Side-chain preferences of a minibinder against a Rhodanobacter host-attachment protein

An arginine in a loop, between a phenylalanine and a nearby proline, marks the binding site on this target, the Rhodanobacter protein required for attachment to host cells (possibly one domain of it). All structures and binding effects described here come from computation, and none is an experimental measurement.

Target sequence: MKKIPTGAWVVVADGSGARLLRNVGKGLNVSLEQMKLVEPKDLASEGPAGRQPPERSTAETDAATFAKQLARRLNAAALKNEFSHLVLAADPQALGQMRPLLHEETARRMVEELNKSLFRAPLEEIERALKASW

Starting binder sequence: SLRARVQAAINSFLDRLEASGENVSSLETERRFWRWAREQFPDHSDDQVGDAHLAALKRFQRREAEAAQ

Backbone model:
């Protein structure tokens, strides 16, 4: 039986976006509050110069770019001590892109990793998935 | 269009909750949204409703960020 610490960041992502949530519940109670809804344009600040498309690619390649940029954003947050515990829920492709890029400080803070796409899911389904992994 | 009507209805629902002092990003408010949405859009999938819901939350997030400046 694992519990999600109070204050833990819960990131629910796929290749099209991420919900950055925080657990404000105590003990075994999971109560999530959204801190930020992250979309691809929020992470593209260091993308192609101007509006020139780079190697314009399929939706899969765009999803991989988002996943990598999200991993780098989480690394930056970990290095700034913005979270002490992380739960990451993402589909297999996003996790595969993110995992090699996760800084050791990010990985060390990861309490749980769920191989499931929940980005568009109702909040009750997200909670159910978190509870089921315990 | 039908999609635009669904989006407009969802935007309006969240706007009304915000106007009443609710935190539209809270779990409690989101549970109320999903209960309402399933009743209002029984022929739409959770993914379709979820996309429109996320778009509405992005709209709120942008307004809040602009108001803070």
């Amino acid at each position: 039986m694992k519990k999600i610490p109070t204050g833990a960041w819960v990131v629910v992502a796929d290749g099209s976006g991420a919900r950055l949530l925080r657990n404000v519940g105590k003990g075994l109670n999971v109560s999530l509050e959204q801190m930020k809804l992250v979309e691809p344009k929020d992470l593209a600040s260091e993308g192609p110069a101007g509006r020139q498309p780079p190697e314009r690619s399929t939706a899969e390649t765009d999803a991989a770019t988002f996943a990598k940029q999200l991993a780098r954003r989480l690394n930056a947050a970990a290095l700034k001590n913005e979270f002490s515990h992380l739960v990451l829920a993402a589909d297999p492709q996003a996790l595969g892109q993110m995992r090699p890029l996760l800084h050791e400080e990010t990985a060390r803070r990861m309490v749980e990793e769920l191989n499931k796409s929940l980005f568009r899911a109702p909040l009750e389904e997200i909670e159910r998935a978190l509870k089921a992994s315990w | 269009s039908l999609r635009a009507r669904v989006q407009a209805a969802i935007n309006s629902f969240l706007d009304r909750l915000e106007a009443s002092g609710e935190n539209v990003s809270s779990l409690e408010t989101e549970r109320r949204f999903w209960r309402w949405a399933r009743e209002q859009f029984p022929d739409h999938s959770d993914d379709q409703v979820g996309d429109a819901h996320l778009a509405a939350l992005k709209r709120f997030q942008r307004r809040e960020a602009e108001a803070a400046q």

That arginine is target R120. The 69-residue binder meets it with helix 3, which also reaches target L37 and E39, while helix 2 lies against target P122, L123 and E127. Each mutant is compared with the template, the best design up to that point.

In S12R/L27R, binder S12 has no steady target contact, and L27 in helix 2 rests on target S31, L32 and L123. Computed binding goes up sharply, and this mutant becomes the template. R27 forms a salt bridge with target E127, displacing binder R31, which now pairs with target E124. A cation probably suits this acidic patch, although R12, still without a steady contact, may also contribute.

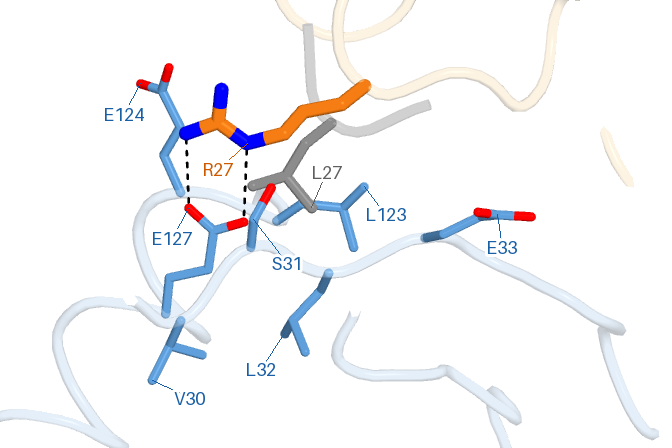
L27R near target S31, L32, L123 and E127, with the old side chain gray, the new one orange and target residues blue. Dashes in these pictures mark polar contacts in a single prediction; the text follows the consensus of the predictions, so the two can differ.

D51H replaces a helix 3 aspartate that lies against target R120 and pairs with its charge. The edit is predicted to be neutral and is not kept. Histidine still touches R120, and binder D47 picks up the salt bridge, which may compensate.

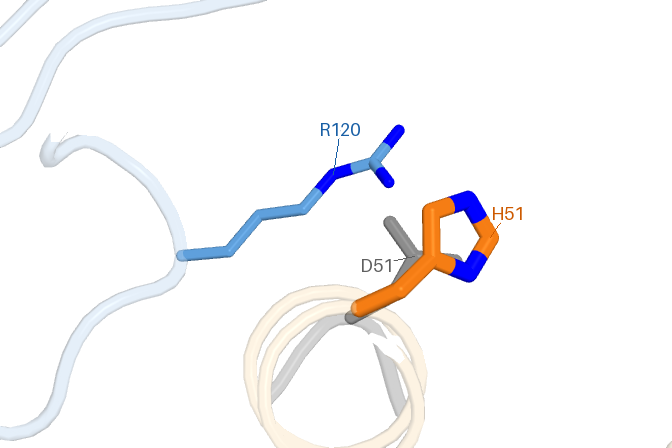
D51H beside target R120.

R31K shortens the helix 2 residue bridging to target E124. Computed binding hardly moves, so the template stands. The lysine only grazes E124, suggesting that this bridge is worth little.

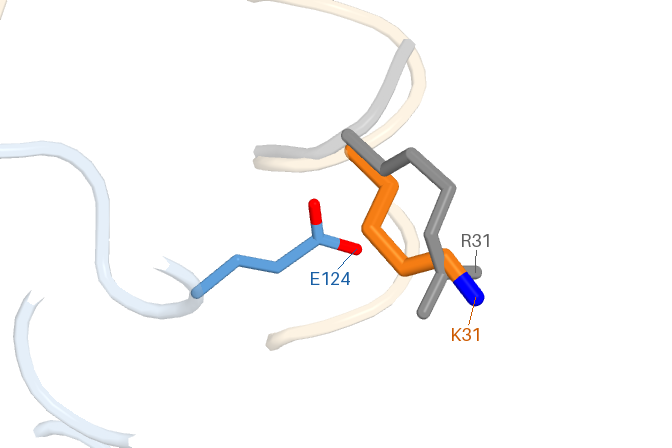
R31K beside target E124.

R27K/R38V alters the partner of target E127 and a helix 2 arginine that brushes target P122. This is a much poorer predicted binder. K27 keeps the salt bridge, hydrogen-bonds to target S31 and lies against L123 and E124, whereas V38 has no steady contact. These contacts do not explain the loss, and either edit could be responsible.

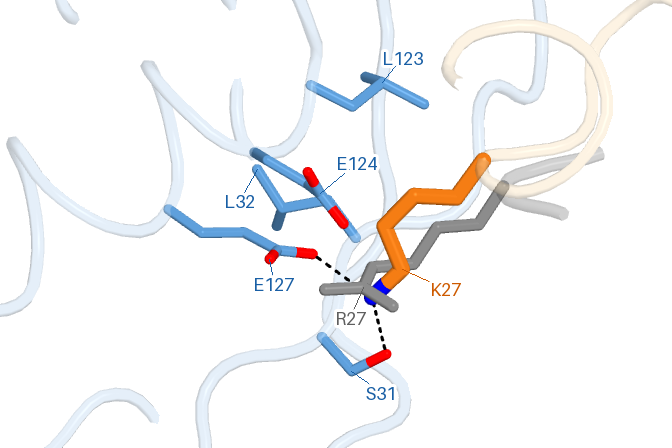
R27K with target S31, L123, E124 and E127.

R38Q changes that second arginine alone, with its faint contact to target P122. The predicted effect is strongly negative. Glutamine makes no steady contact, but so small a difference hardly accounts for the result. R38 may matter through its charge or by supporting the binder's fold, and its removal could also underlie the preceding loss.

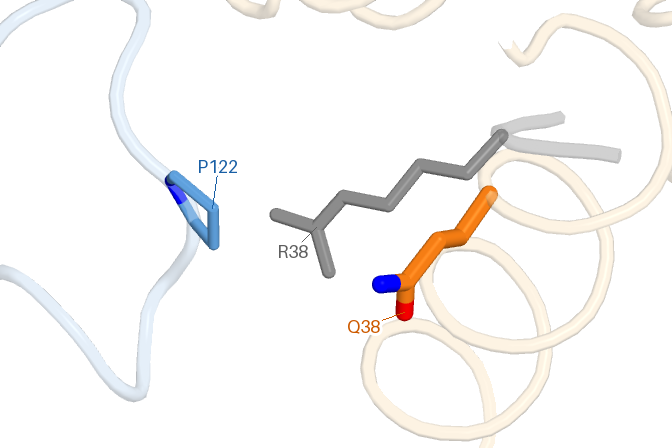
R38Q near target P122.

R27K/E30V pairs the lysine, again at the bridge to target E127, with an edit one turn along helix 2. There E30 bridges to target R19, touches P122 and L123, and hydrogen-bonds to the L123 backbone. The pair is expected to hurt badly. No reliable bound arrangement emerges. Valine's side chain cannot accept the hydrogen bond, a plausible cause, though the edits are not separated.

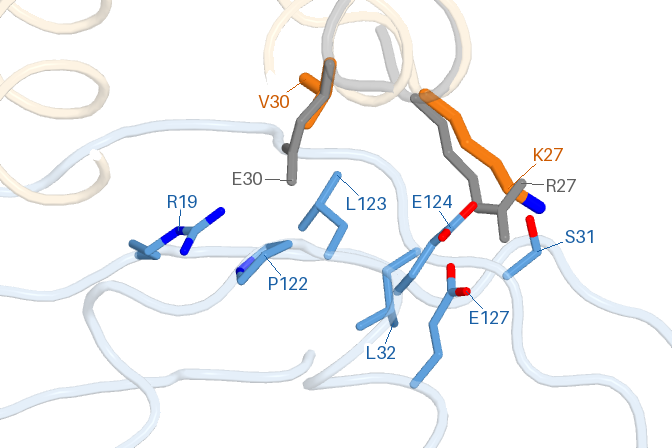
R27K/E30V laid onto the template's pose, with target R19, P122, L123 and E127.

D47G removes a helix 3 side chain at the edge of target R120. Computed binding goes down. Glycine remains in marginal contact, and binder R31 settles against target E124. The cost may come from glycine's low helix propensity or from having less negative charge near R120.

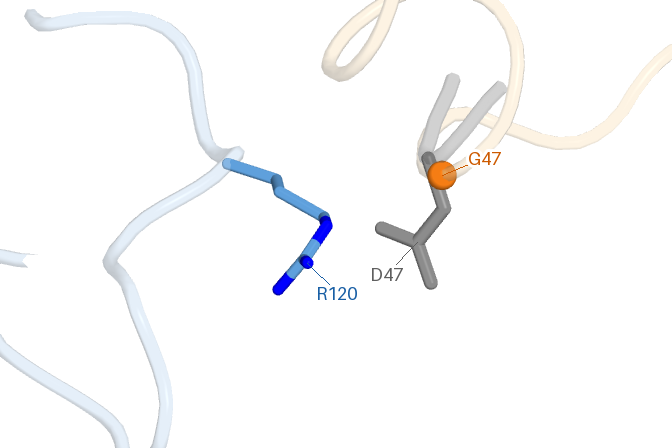
D47G near target R120.

R31T puts a short, uncharged residue in place of the partner of target E124. The predicted effect is negligible, and the template is retained. Threonine has no steady target contact, while binder R27 gains one with target L123. As with lysine, the bridge appears dispensable.

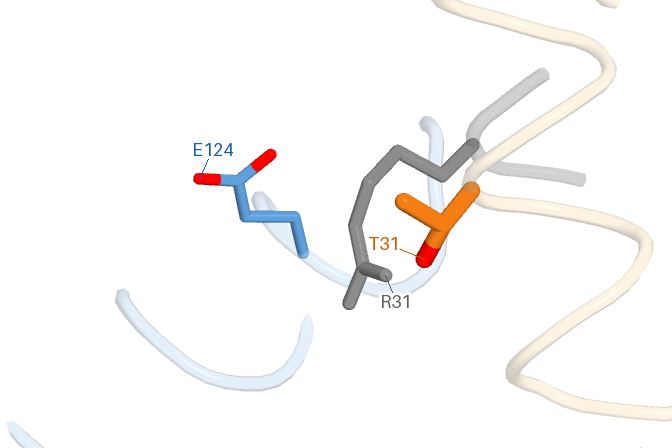
R31T near target E124.

D46N/K58L edits helix 3 twice: D46 sits near the like charge of target E125, and K58 lies across target L37 and E39. The combination is predicted to be highly deleterious. The binder cannot be placed with confidence. Losing a cation beside E39 may outweigh any relief of repulsion, but neither edit is tested alone.

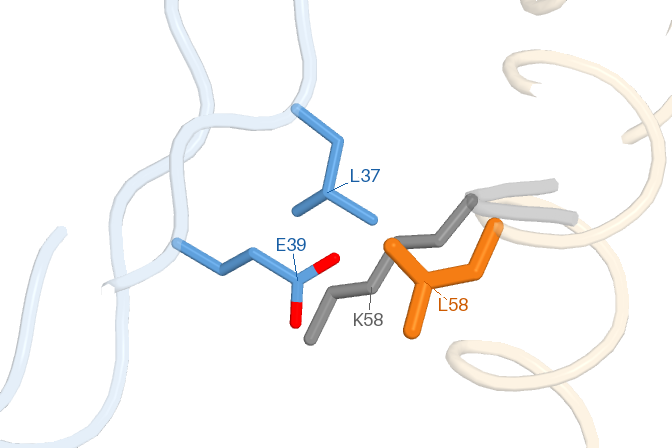
K58L with target L37 and E39.

In W34F/R62L, the helix 2 tryptophan rests on target P122, and R62 in helix 3 bridges to target E39 while lying near the like charge of K41. The mutant is a poorer predicted binder. F34 still meets the proline, L62 has no steady contact, and binder K58 takes over the E39 bridge. Binder L54 also loses touch with target L37. The smaller ring, the missing arginine or both could be at fault.

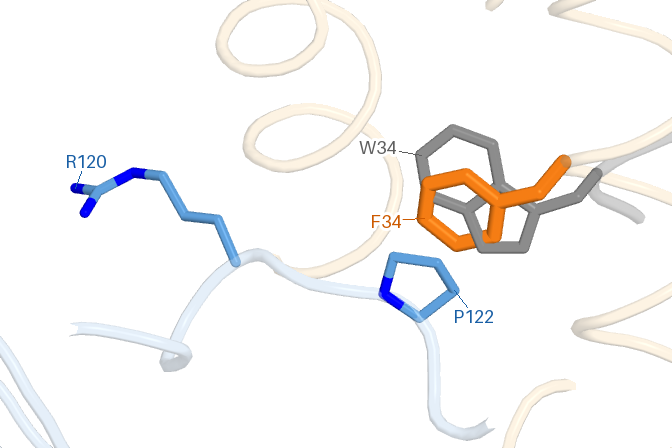
W34F with target R120 and P122.

E30V/G50D removes the glutamate that engages target R19 and the L123 backbone, and adds a side chain to a helix 3 glycine that skims target R120. Computed binding falls steeply. The model finds no dependable pose, as with the earlier mutant containing V30. That casts suspicion on valine, although D50 might also crowd the interface.

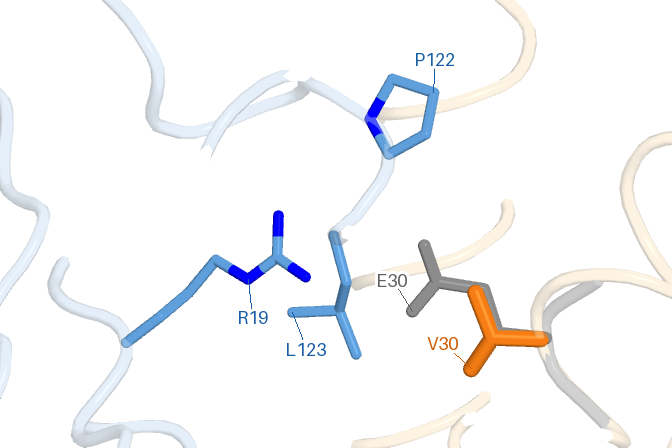
E30V laid onto the template's pose, with target R19, P122 and L123.

W34Y exchanges only the ring on target P122. The predicted effect is large and negative. Tyrosine still contacts the proline, and binder R27 adds packing against target E127, so the contacts offer no clear explanation. Aromatic rings stack well on proline, and the broader indole may cover it better than either single ring.

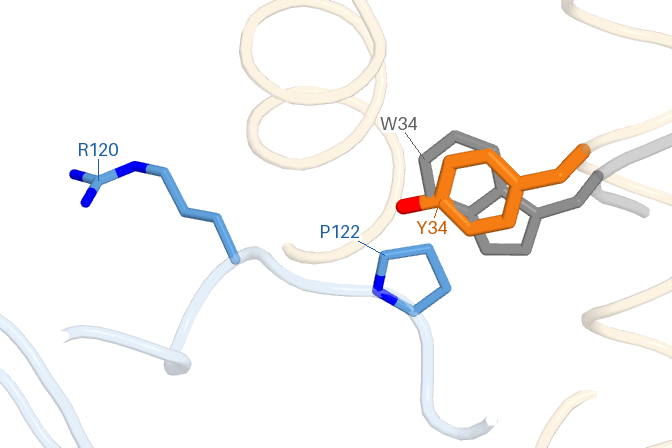
W34Y with target R120 and P122.

R27Y substitutes an aromatic residue for the arginine bridging to target E127. It is expected to hurt considerably. Tyrosine lies against E127 without pairing charges, and a new backbone hydrogen bond between binder S25 and target Q34 does not make up the difference. This supports a role for positive charge at position 27.

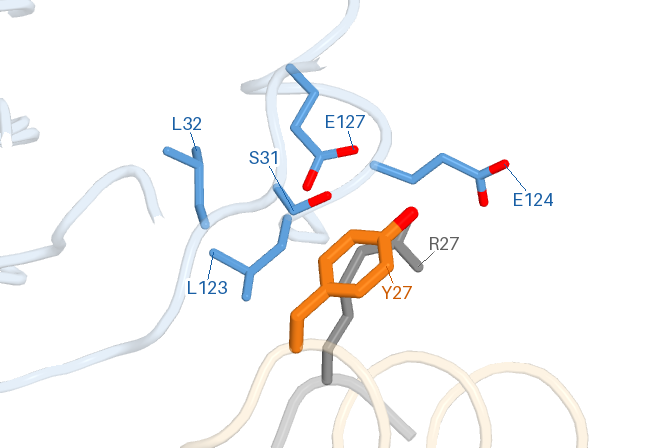
R27Y with target S31, L32, L123 and E127.

E30D shortens by one methylene the acid that contacts target R19, P122 and L123. The edit is predicted to be highly beneficial, and the mutant becomes the new template. Aspartate keeps its contact with L123 and the hydrogen bond to that backbone, but gives up the R19 bridge and P122; binder L54 also leaves target L37. The gain therefore comes with fewer contacts. A shorter, less flexible acid may hold the backbone bond more favorably, a bond that valine could not supply.

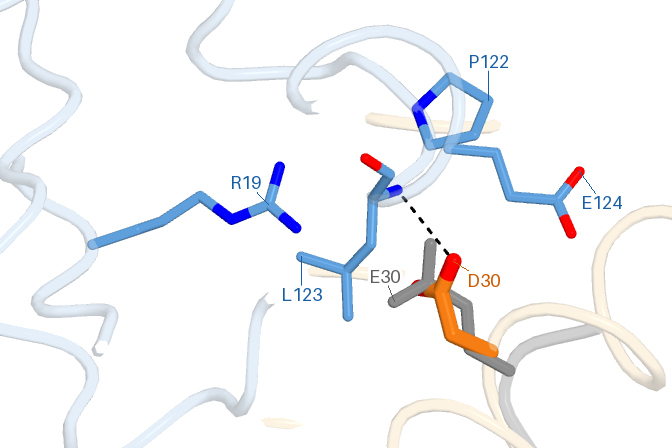
E30D with target R19, P122 and L123.

N11D/S26P changes N11 in helix 1, which has no steady target contact, and the loop residue S26, which grazes target E33. Computed binding goes down markedly. D11 remains away from the target, P26 brushes target Q34, and binder R27 gains contact with target L123. None of this explains the drop, though proline might distort the entry into helix 2.

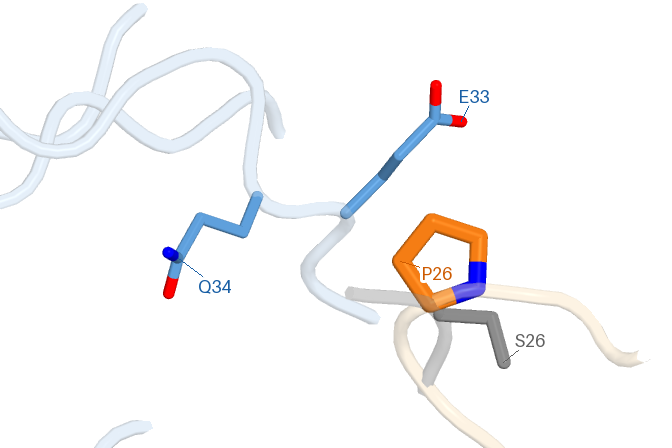
S26P near target E33 and Q34.

S26P/D46S combines the same edit near target E33 with removal of the acid close to target E125. The result is a far poorer predicted binder. Its placement on the target is uncertain. Proline is common to both of these mutants, but D46 is also replaced in two that lose their pose, so the blame remains open.

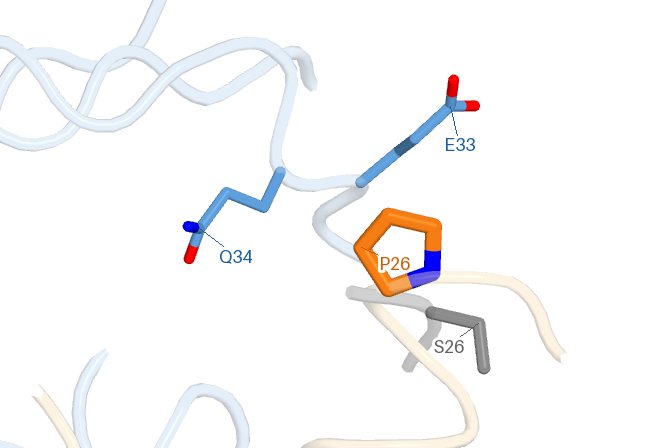
S26P near target E33 and Q34.

R27N/G50E replaces the arginine, which in this template bonds to both target S31 and E127, and the glycine next to target R120. The predicted effect is severely negative. No trustworthy complex is obtained. Asparagine lacks the reach and charge of arginine, and glutamate may not fit where glycine sat.

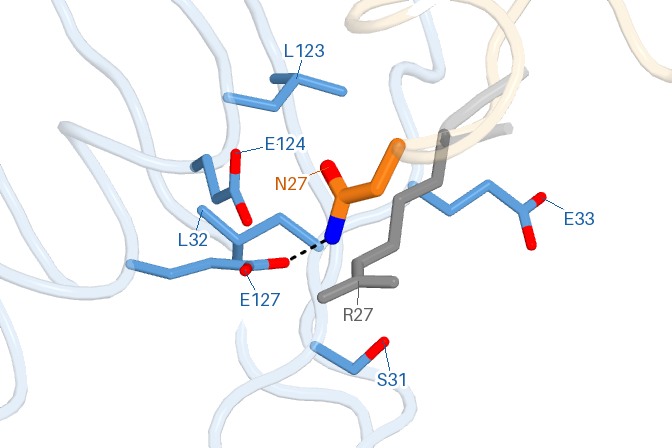
R27N with target S31, L123 and E127.

G50Y/D51Y puts two rings where the glycine skims target R120 and the aspartate forms a salt bridge with it. The edits are predicted to be strongly deleterious. Again the binding mode is unresolved. Since position 51 tolerated histidine in the previous template, crowding at 50 is a reasonable suspect, though a second bulky ring may add to it.

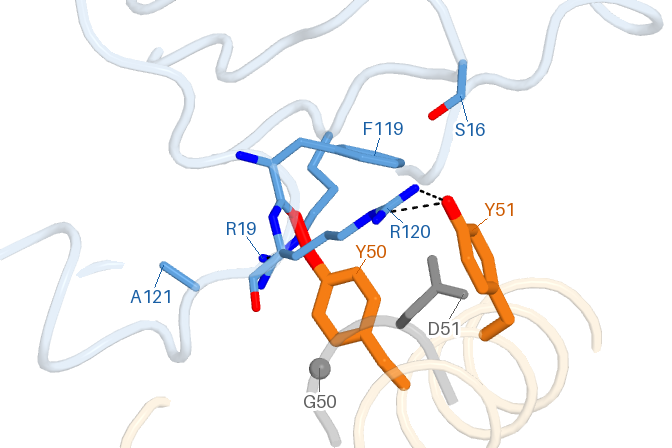
G50Y/D51Y with target R19, F119 and R120.

The best design carries S12R/L27R/E30D. It is a far better predicted binder than the starting design, and its interface is modelled with confidence.

Final binder sequence: SLRARVQAAINRFLDRLEASGENVSSRETDRRFWRWAREQFPDHSDDQVGDAHLAALKRFQRREAEAAQ

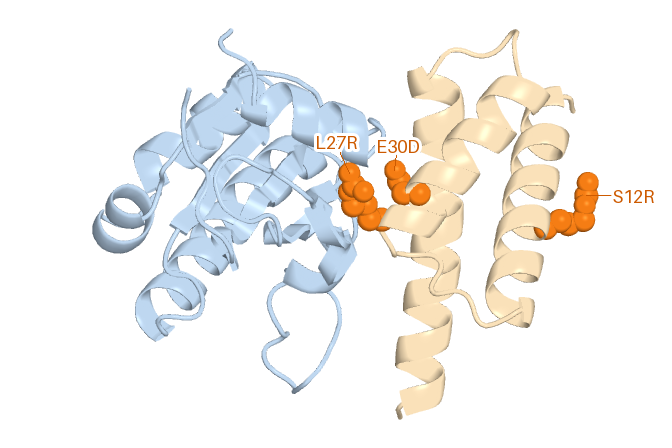
The final complex, with the target pale blue, the binder pale orange and side chains that differ from the start as orange spheres.

On binder helix 2, the predictions favor arginine at 27 for target E127 and S31, aspartate at 30 for the backbone of target L123, and tryptophan at 34 over target P122. They also favor keeping R38, despite its slight contact, whereas position 31 accepts lysine or threonine. On helix 3, the favored design offers target R120 an acid, with D51 bridging and D47 apparently able to stand in. Binder L54 lies against target R19, F119 and R120, and Q61 bonds to the backbone of target L37, though neither is varied. Binder K58 and R62 supply positive charge around target E39.

The predictions disfavor tyrosine at binder positions 27 and 34, glutamine at 38 and glycine at 47. On the weaker evidence of paired edits, they also argue against valine at 30, proline at 26, anything larger than glycine at 50, and removal of the charges at 46, 58 and 62.